# Mutating a minibinder against fibrillarin

The target is the eukaryotic rRNA 2'-O-methyltransferase fibrillarin.

Target sequence: MPPGSKVLYLGAASGTTVSHVSDIVGPEGLVYAVEFSHRPGRELINVAKKRTNIIPIIEDARHPHKYRMLIGMVDTIFADVAQPDQGRIVALNAQHFLKNGGHFVISIKASCIDSTAQPEAVFAAEVKKMQADKLKPQEQITLEPYERDHAVVVGVYRPLPKST

Starting binder: SKIFKKALKKAEKFIKKHSKDFNKIEKKAMKLLIKVIKKMENSDSPIAYILMIHIILKMLEKSKHHKFWKKIIKFMEEMLEELAEALNQ

All structures and binding effects described here are predicted, not measured.

Step 1. The I50L and S63Y variant, set against the starting design, is a stronger predicted binder and becomes the template, the design on which further mutations are made. In helix 3, L50 keeps the isoleucine's contact with target I24. In the following loop, Y63 only grazes target Y146, which S63 rested against. Binder K62 gains a salt bridge to target E147, while binder M52 loses target E139. The mutations arrive together, so neither can take the credit alone.

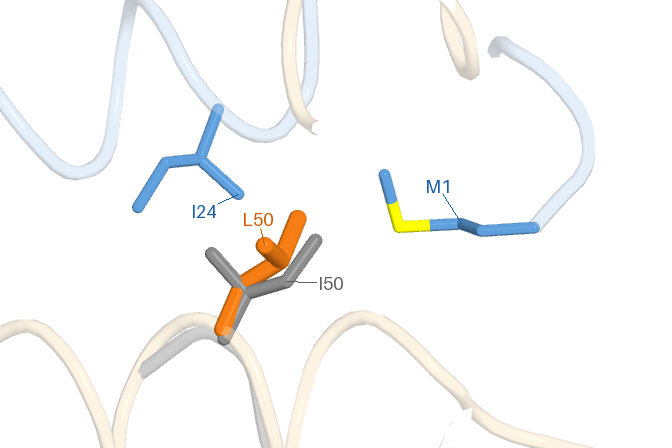
I50L near target M1 and I24, with the old side chain in gray, the new one in orange and target residues in blue. Only one of the repeated predictions is pictured each time, with dashes for its possible hydrogen bonds; the text counts only contacts that most of the models share.

Step 2. Following Q89S, the complex shows essentially unchanged predicted binding, and the template stays. Neither glutamine nor serine at the binder's C-terminus makes a lasting contact with the target.

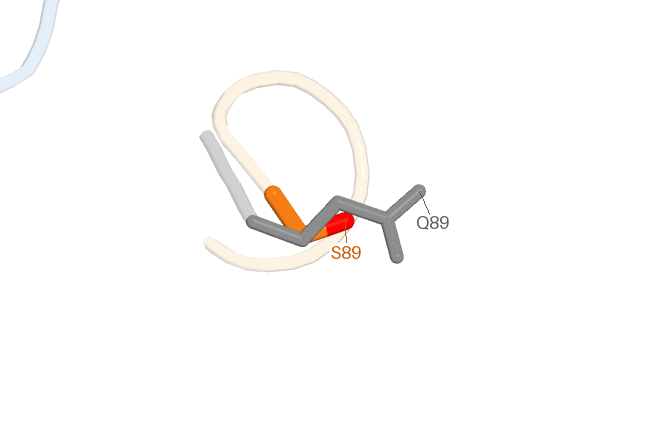
Q89S, with no target residue close enough to draw.

Step 3. L87V does next to nothing to modelled binding and is not kept. The helix 4 leucine touches target M1, whereas the shorter valine has no steady partner, which suggests that this contact is worth little.

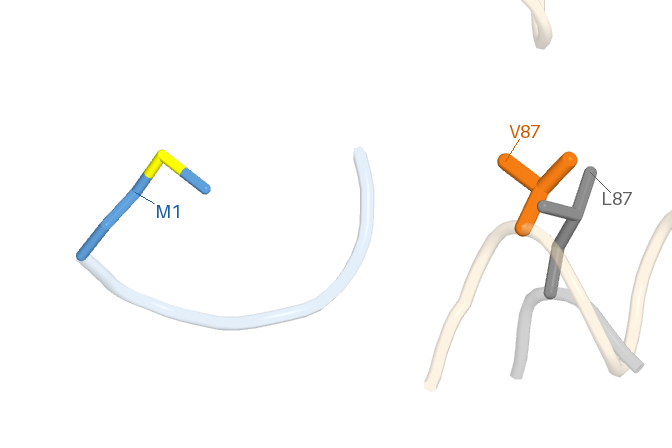
L87V beside target M1.

Step 4. The K39S variant keeps about the same predicted affinity. In helix 2, K39 lies against target E139 and forms a salt bridge with it; serine offers a hydrogen bond to the same residue. One polar interaction apparently stands in for the other, and the template retains lysine.

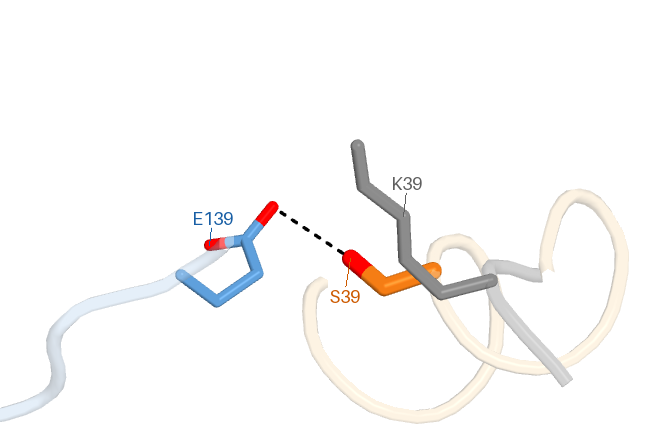
K39S beside target E139.

Step 5. In silico, the H54L variant's affinity improves over the template's. The helix 3 histidine sits against target T17 and H20. Leucine holds both and adds target I24, while binder M52 regains target E139. A fully nonpolar side chain probably suits this face of the target helix better than a polar imidazole. H54L is carried forward.

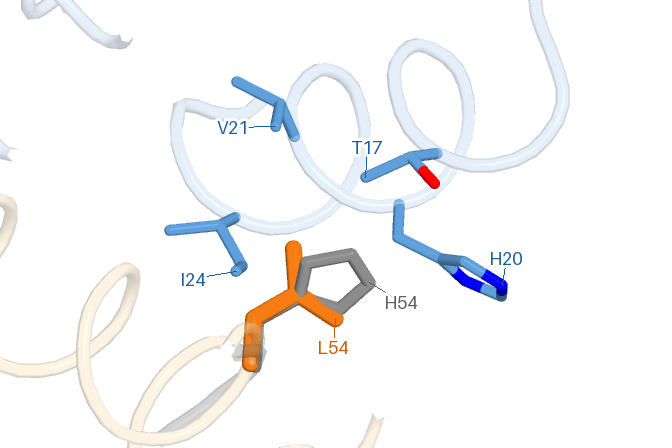
H54L with target T17, H20, V21 and I24.

Step 6. If L51M is applied, binding is predicted to go down. L51, in helix 3, sits among target V21, I24, F78 and V105. Methionine trades I24 for target V7, and binder L87 loses target M1. Both side chains are hydrophobic, so the likely difference is shape, with branched leucine fitting better between the target's helix and sheet. L51 stays.

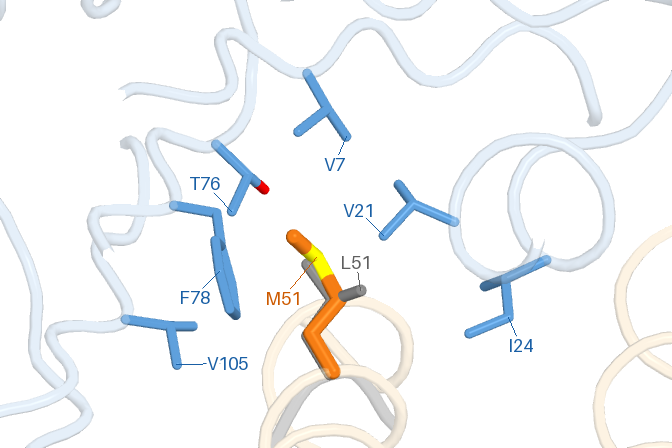
L51M among target V7, V21, I24, T76, F78 and V105.

Step 7. The S45Q variant is computed to bind about as well as the template. In the loop before helix 3, glutamine preserves the serine's contact with target H103, reaches target M1 and hydrogen-bonds to target T76, while binder L87 leaves M1. The added contacts bring no clear advantage, and the mutation is dropped.

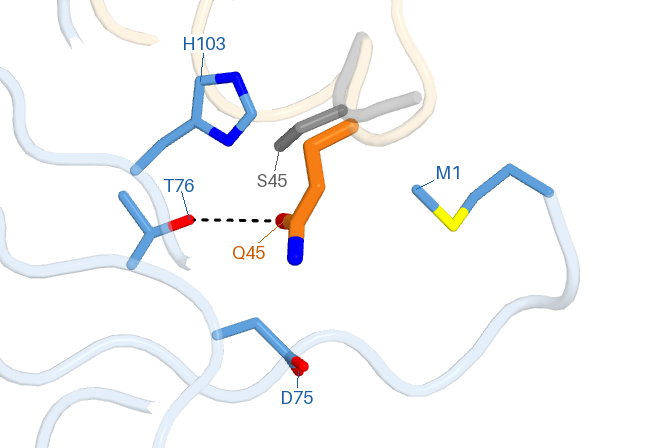
S45Q with target M1, D75, T76 and H103.

Step 8. Following N88H, modelled binding is much the same. N88, at the end of helix 4, hydrogen-bonds to the backbone of target I24. Histidine bonds to the backbone of target D23, I24 and G26 and leans on V25 and G26. Such bonds at the rim may do little more than replace bonds to water. The template keeps N88.

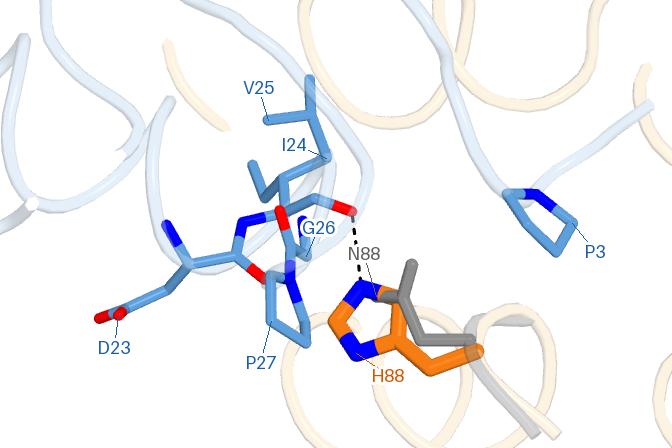
N88H near target D23, I24, V25 and G26.

Step 9. The predicted effect of A48H is to reduce binding. Both residues, early in helix 3, touch target H103, but the neighbours change: binder S45, Y49 and L51 lose target H103, V154 and V105 respectively, while binder I47 gains target V25. The rigid, polar ring may disturb how this end of the helix sits on the sheet. Alanine remains.

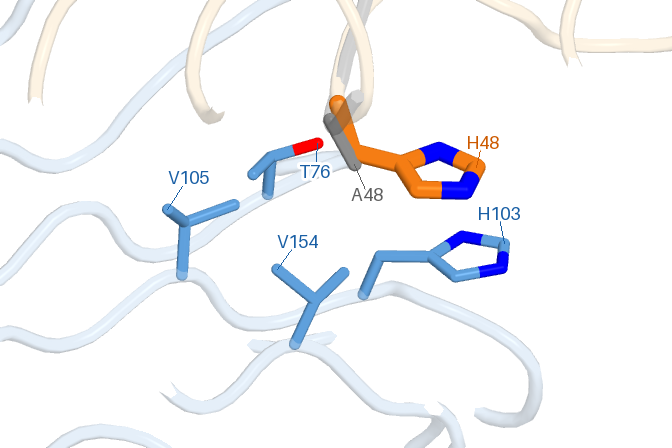
A48H facing target T76, H103, V105 and V154.

Step 10. The I55K variant roughly keeps its computed affinity. I55, in helix 3, contacts target F78, S107 and V152. Lysine retains these, adds target I106, hydrogen-bonds to S107 and the target A79 backbone, and forms a salt bridge with target D80. Binder M52 and L54 also pick up target V153 and F78 respectively. The cost of burying a charge plausibly cancels these gains, and the template is unchanged.

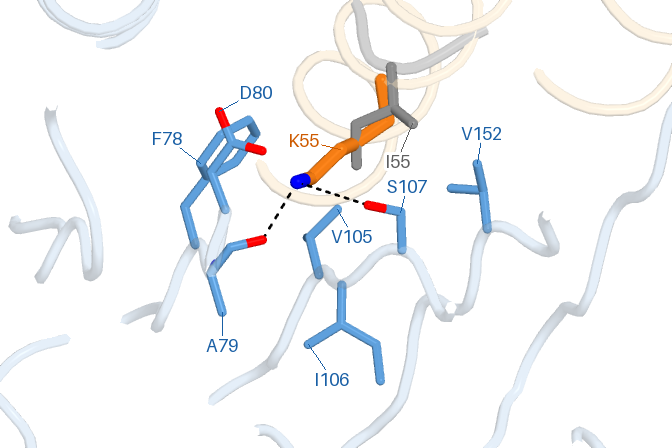
I55K with target F78, A79, D80, I106, S107 and V152.

Step 11. With L51E and L60M together, affinity in silico declines steeply. In the template these helix 3 leucines meet hydrophobic surfaces, L51 at target V21, I24, F78 and V105, and L60 at target L143. The variant cannot be placed reliably on the target, so there are no new contacts to read. A carboxylate in the nonpolar pocket is the likelier culprit, although the pair does not isolate it. Both mutations are discarded.

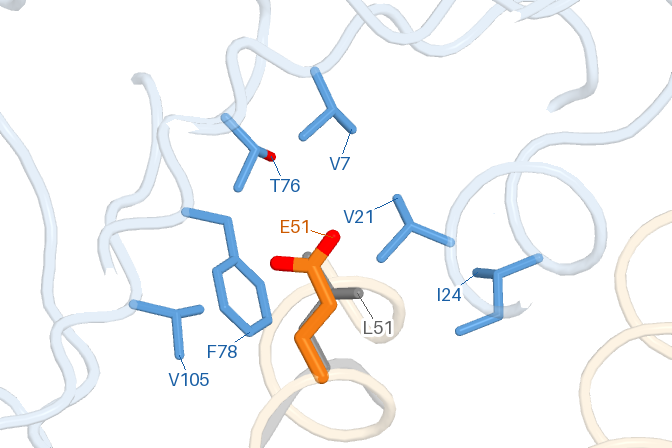
L51E with target V7, V21, I24, T76, F78 and V105.

Step 12. If I55T is applied, binding is expected to stay flat. The smaller threonine holds target V152 but gives up F78 and S107, while binder I56 gains target L143. Either that compensates or the isoleucine's lost contacts contribute little. The template stays as it is.

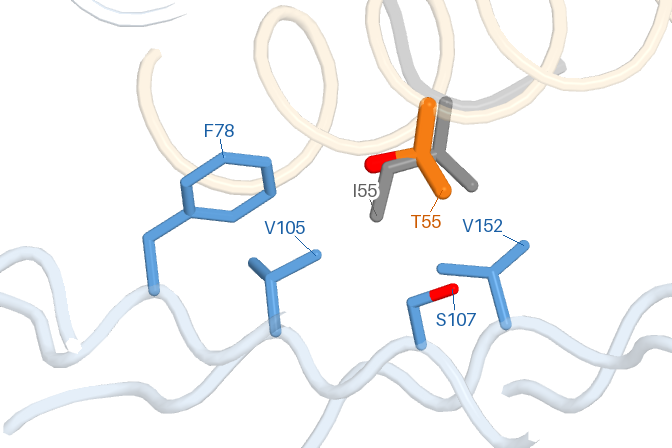
I55T facing target F78, V105, S107 and V152.

Step 13. The I47A variant, set against the template, is a far weaker predicted binder. I47, at the start of helix 3, rests on target I24; alanine only brushes target S5 and I24, and binder L87 loses target M1. The size of the drop suggests that I47 is a hydrophobic anchor that a methyl group cannot replace. Isoleucine is retained.

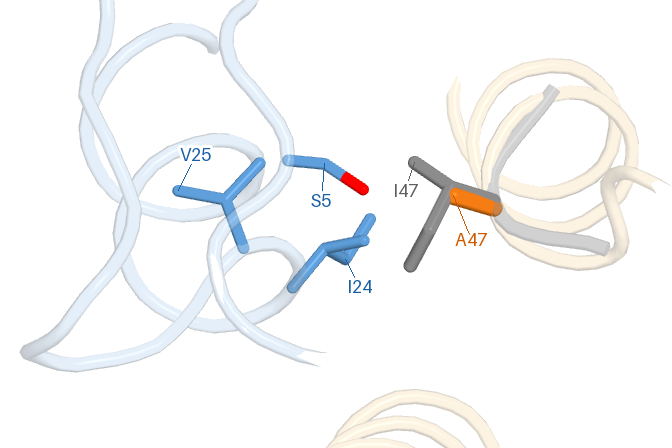
I47A near target S5, I24 and V25.

Step 14. Following A48G, the complex shows impaired binding in the prediction. Glycine loses the alanine's contact with target H103 and scarcely reaches target V105 and V154. Binder L51 and L87 lose target I24 and M1 respectively, and new contacts from binder K24 to target Y146 and from binder K28 and L32 to target L143 do not make up the difference. Removing the methyl group probably costs both packing and helix stability, so A48 stays.

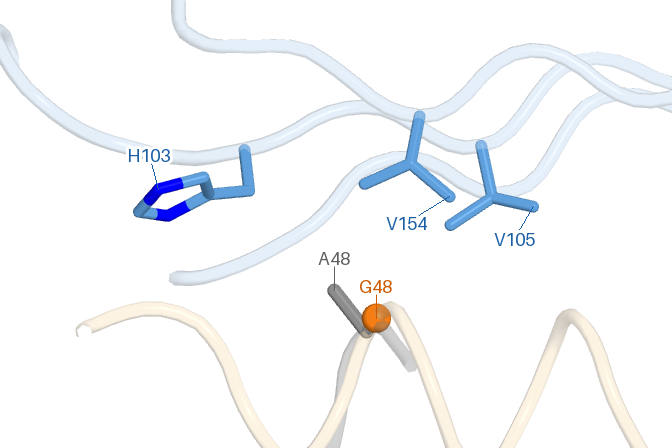
A48G facing target H103, V105 and V154.

Step 15. Together, K58E and A84Q reduce modelled binding. In helix 3, K58 forms a salt bridge with target D80; glutamate instead touches and hydrogen-bonds to target T17. In helix 4, Q84 keeps the alanine's contact with target I24 and adds target D23, including a backbone hydrogen bond. Binder M52 loses target E139. Reversing the charge near D80 is a plausible cause, but the two effects cannot be separated. Neither mutation is kept.

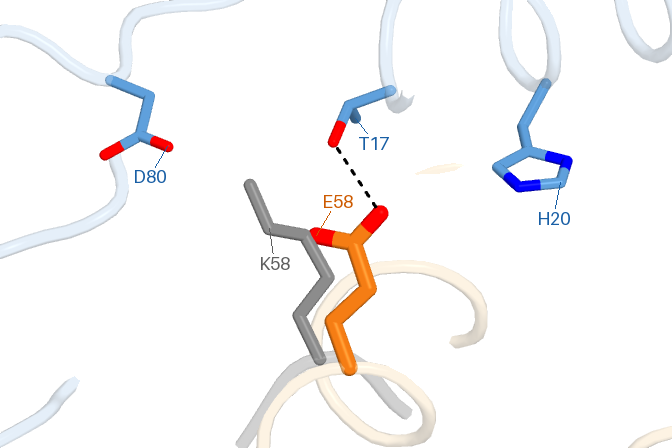
K58E with target T17, H20 and D80.

Step 16. The I55M variant gains predicted affinity and becomes the template. Methionine keeps target F78, S107 and V152 and extends to target D80, V105 and I106. Nearby, binder L54 gains target V21 and F78, and binder L51 exchanges target V105 for T76. Lysine also reaches further here yet only ties, as does the short threonine, so the benefit seems to come from length and flexibility without a buried charge.

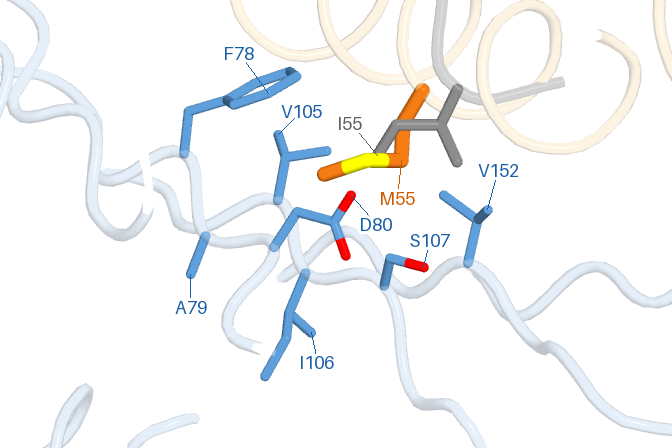
I55M among target F78, D80, V105, I106, S107 and V152.

Step 17. In silico, the A48L variant's affinity is on par with the template's. Leucine still touches target H103. Binder S45 loses H103, binder Y49 loses its hydrogen bond to target Q138, and binder I47 shifts from target I24 to V25. In return, binder K58 settles against target D80 and binder Y63 hydrogen-bonds to target E147. Size alone therefore seems not to explain the histidine result at this position. The template keeps alanine.

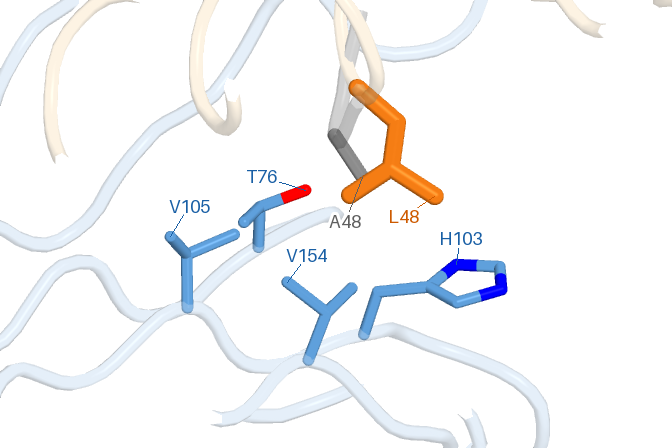
A48L facing target T76, H103, V105 and V154.

Step 18. With L80V applied, predicted binding stays level. Leucine and valine both reach target I24 from helix 4, and binder L51 loses target V7 at no evident cost. The smaller hydrophobic residue appears sufficient, but it is not adopted.

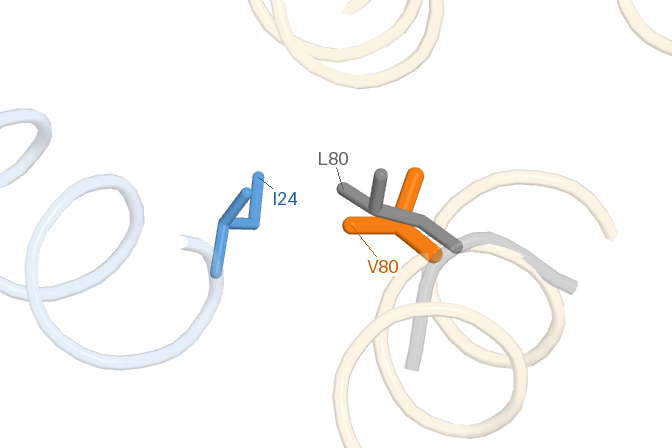
L80V beside target I24.

The best design is the template from step 16, which carries I50L, H54L, I55M and S63Y. It is predicted to bind far better than the starting design, and its interface is modelled with confidence.

Final binder: SKIFKKALKKAEKFIKKHSKDFNKIEKKAMKLLIKVIKKMENSDSPIAYLLMILMILKMLEKYKHHKFWKKIIKFMEEMLEELAEALNQ

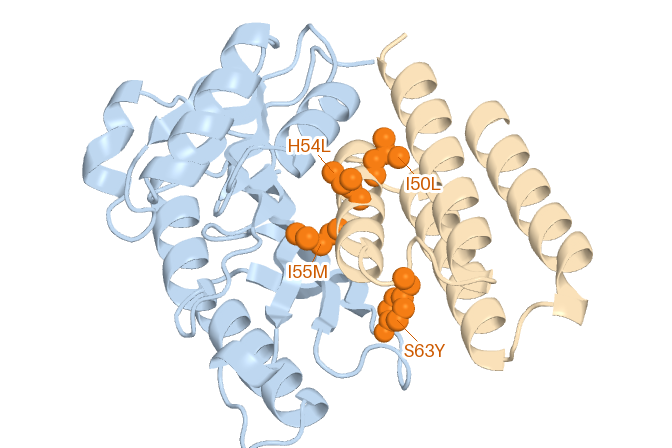
The final complex, with the target in pale blue, the binder in pale orange and side chains that differ from the start as orange spheres.

The predictions favor a binder that lays a hydrophobic face of helix 3 between the target helix bearing T17, H20, V21 and I24 and the sheet around F78 and V152. On the binder, that means a substantial nonpolar residue such as isoleucine at 47, leucine at 51 and 54, and a long, uncharged methionine at 55. Position 48 accepts alanine or leucine, and L50 and Y63 are supported only as a pair. Binder M52, I56, M59 and L60 continue the modelled surface toward target I141 and L143, though none is tested alone. Around this core, binder lysines meet target acids: K35 and K39 with E139, K58 with D80, and K62 with E147, with serine serving about as well at 39.

The predictions disfavor alanine at binder position 47, glycine or histidine at 48, and methionine at 51. Acidic residues at 51 and 58 also look best avoided, although that evidence comes from paired mutations. Extra hydrogen bonds at the rim, from 45 or 88, leave predicted binding level; the gains traceable to single mutations come from fuller nonpolar packing in the middle of the interface.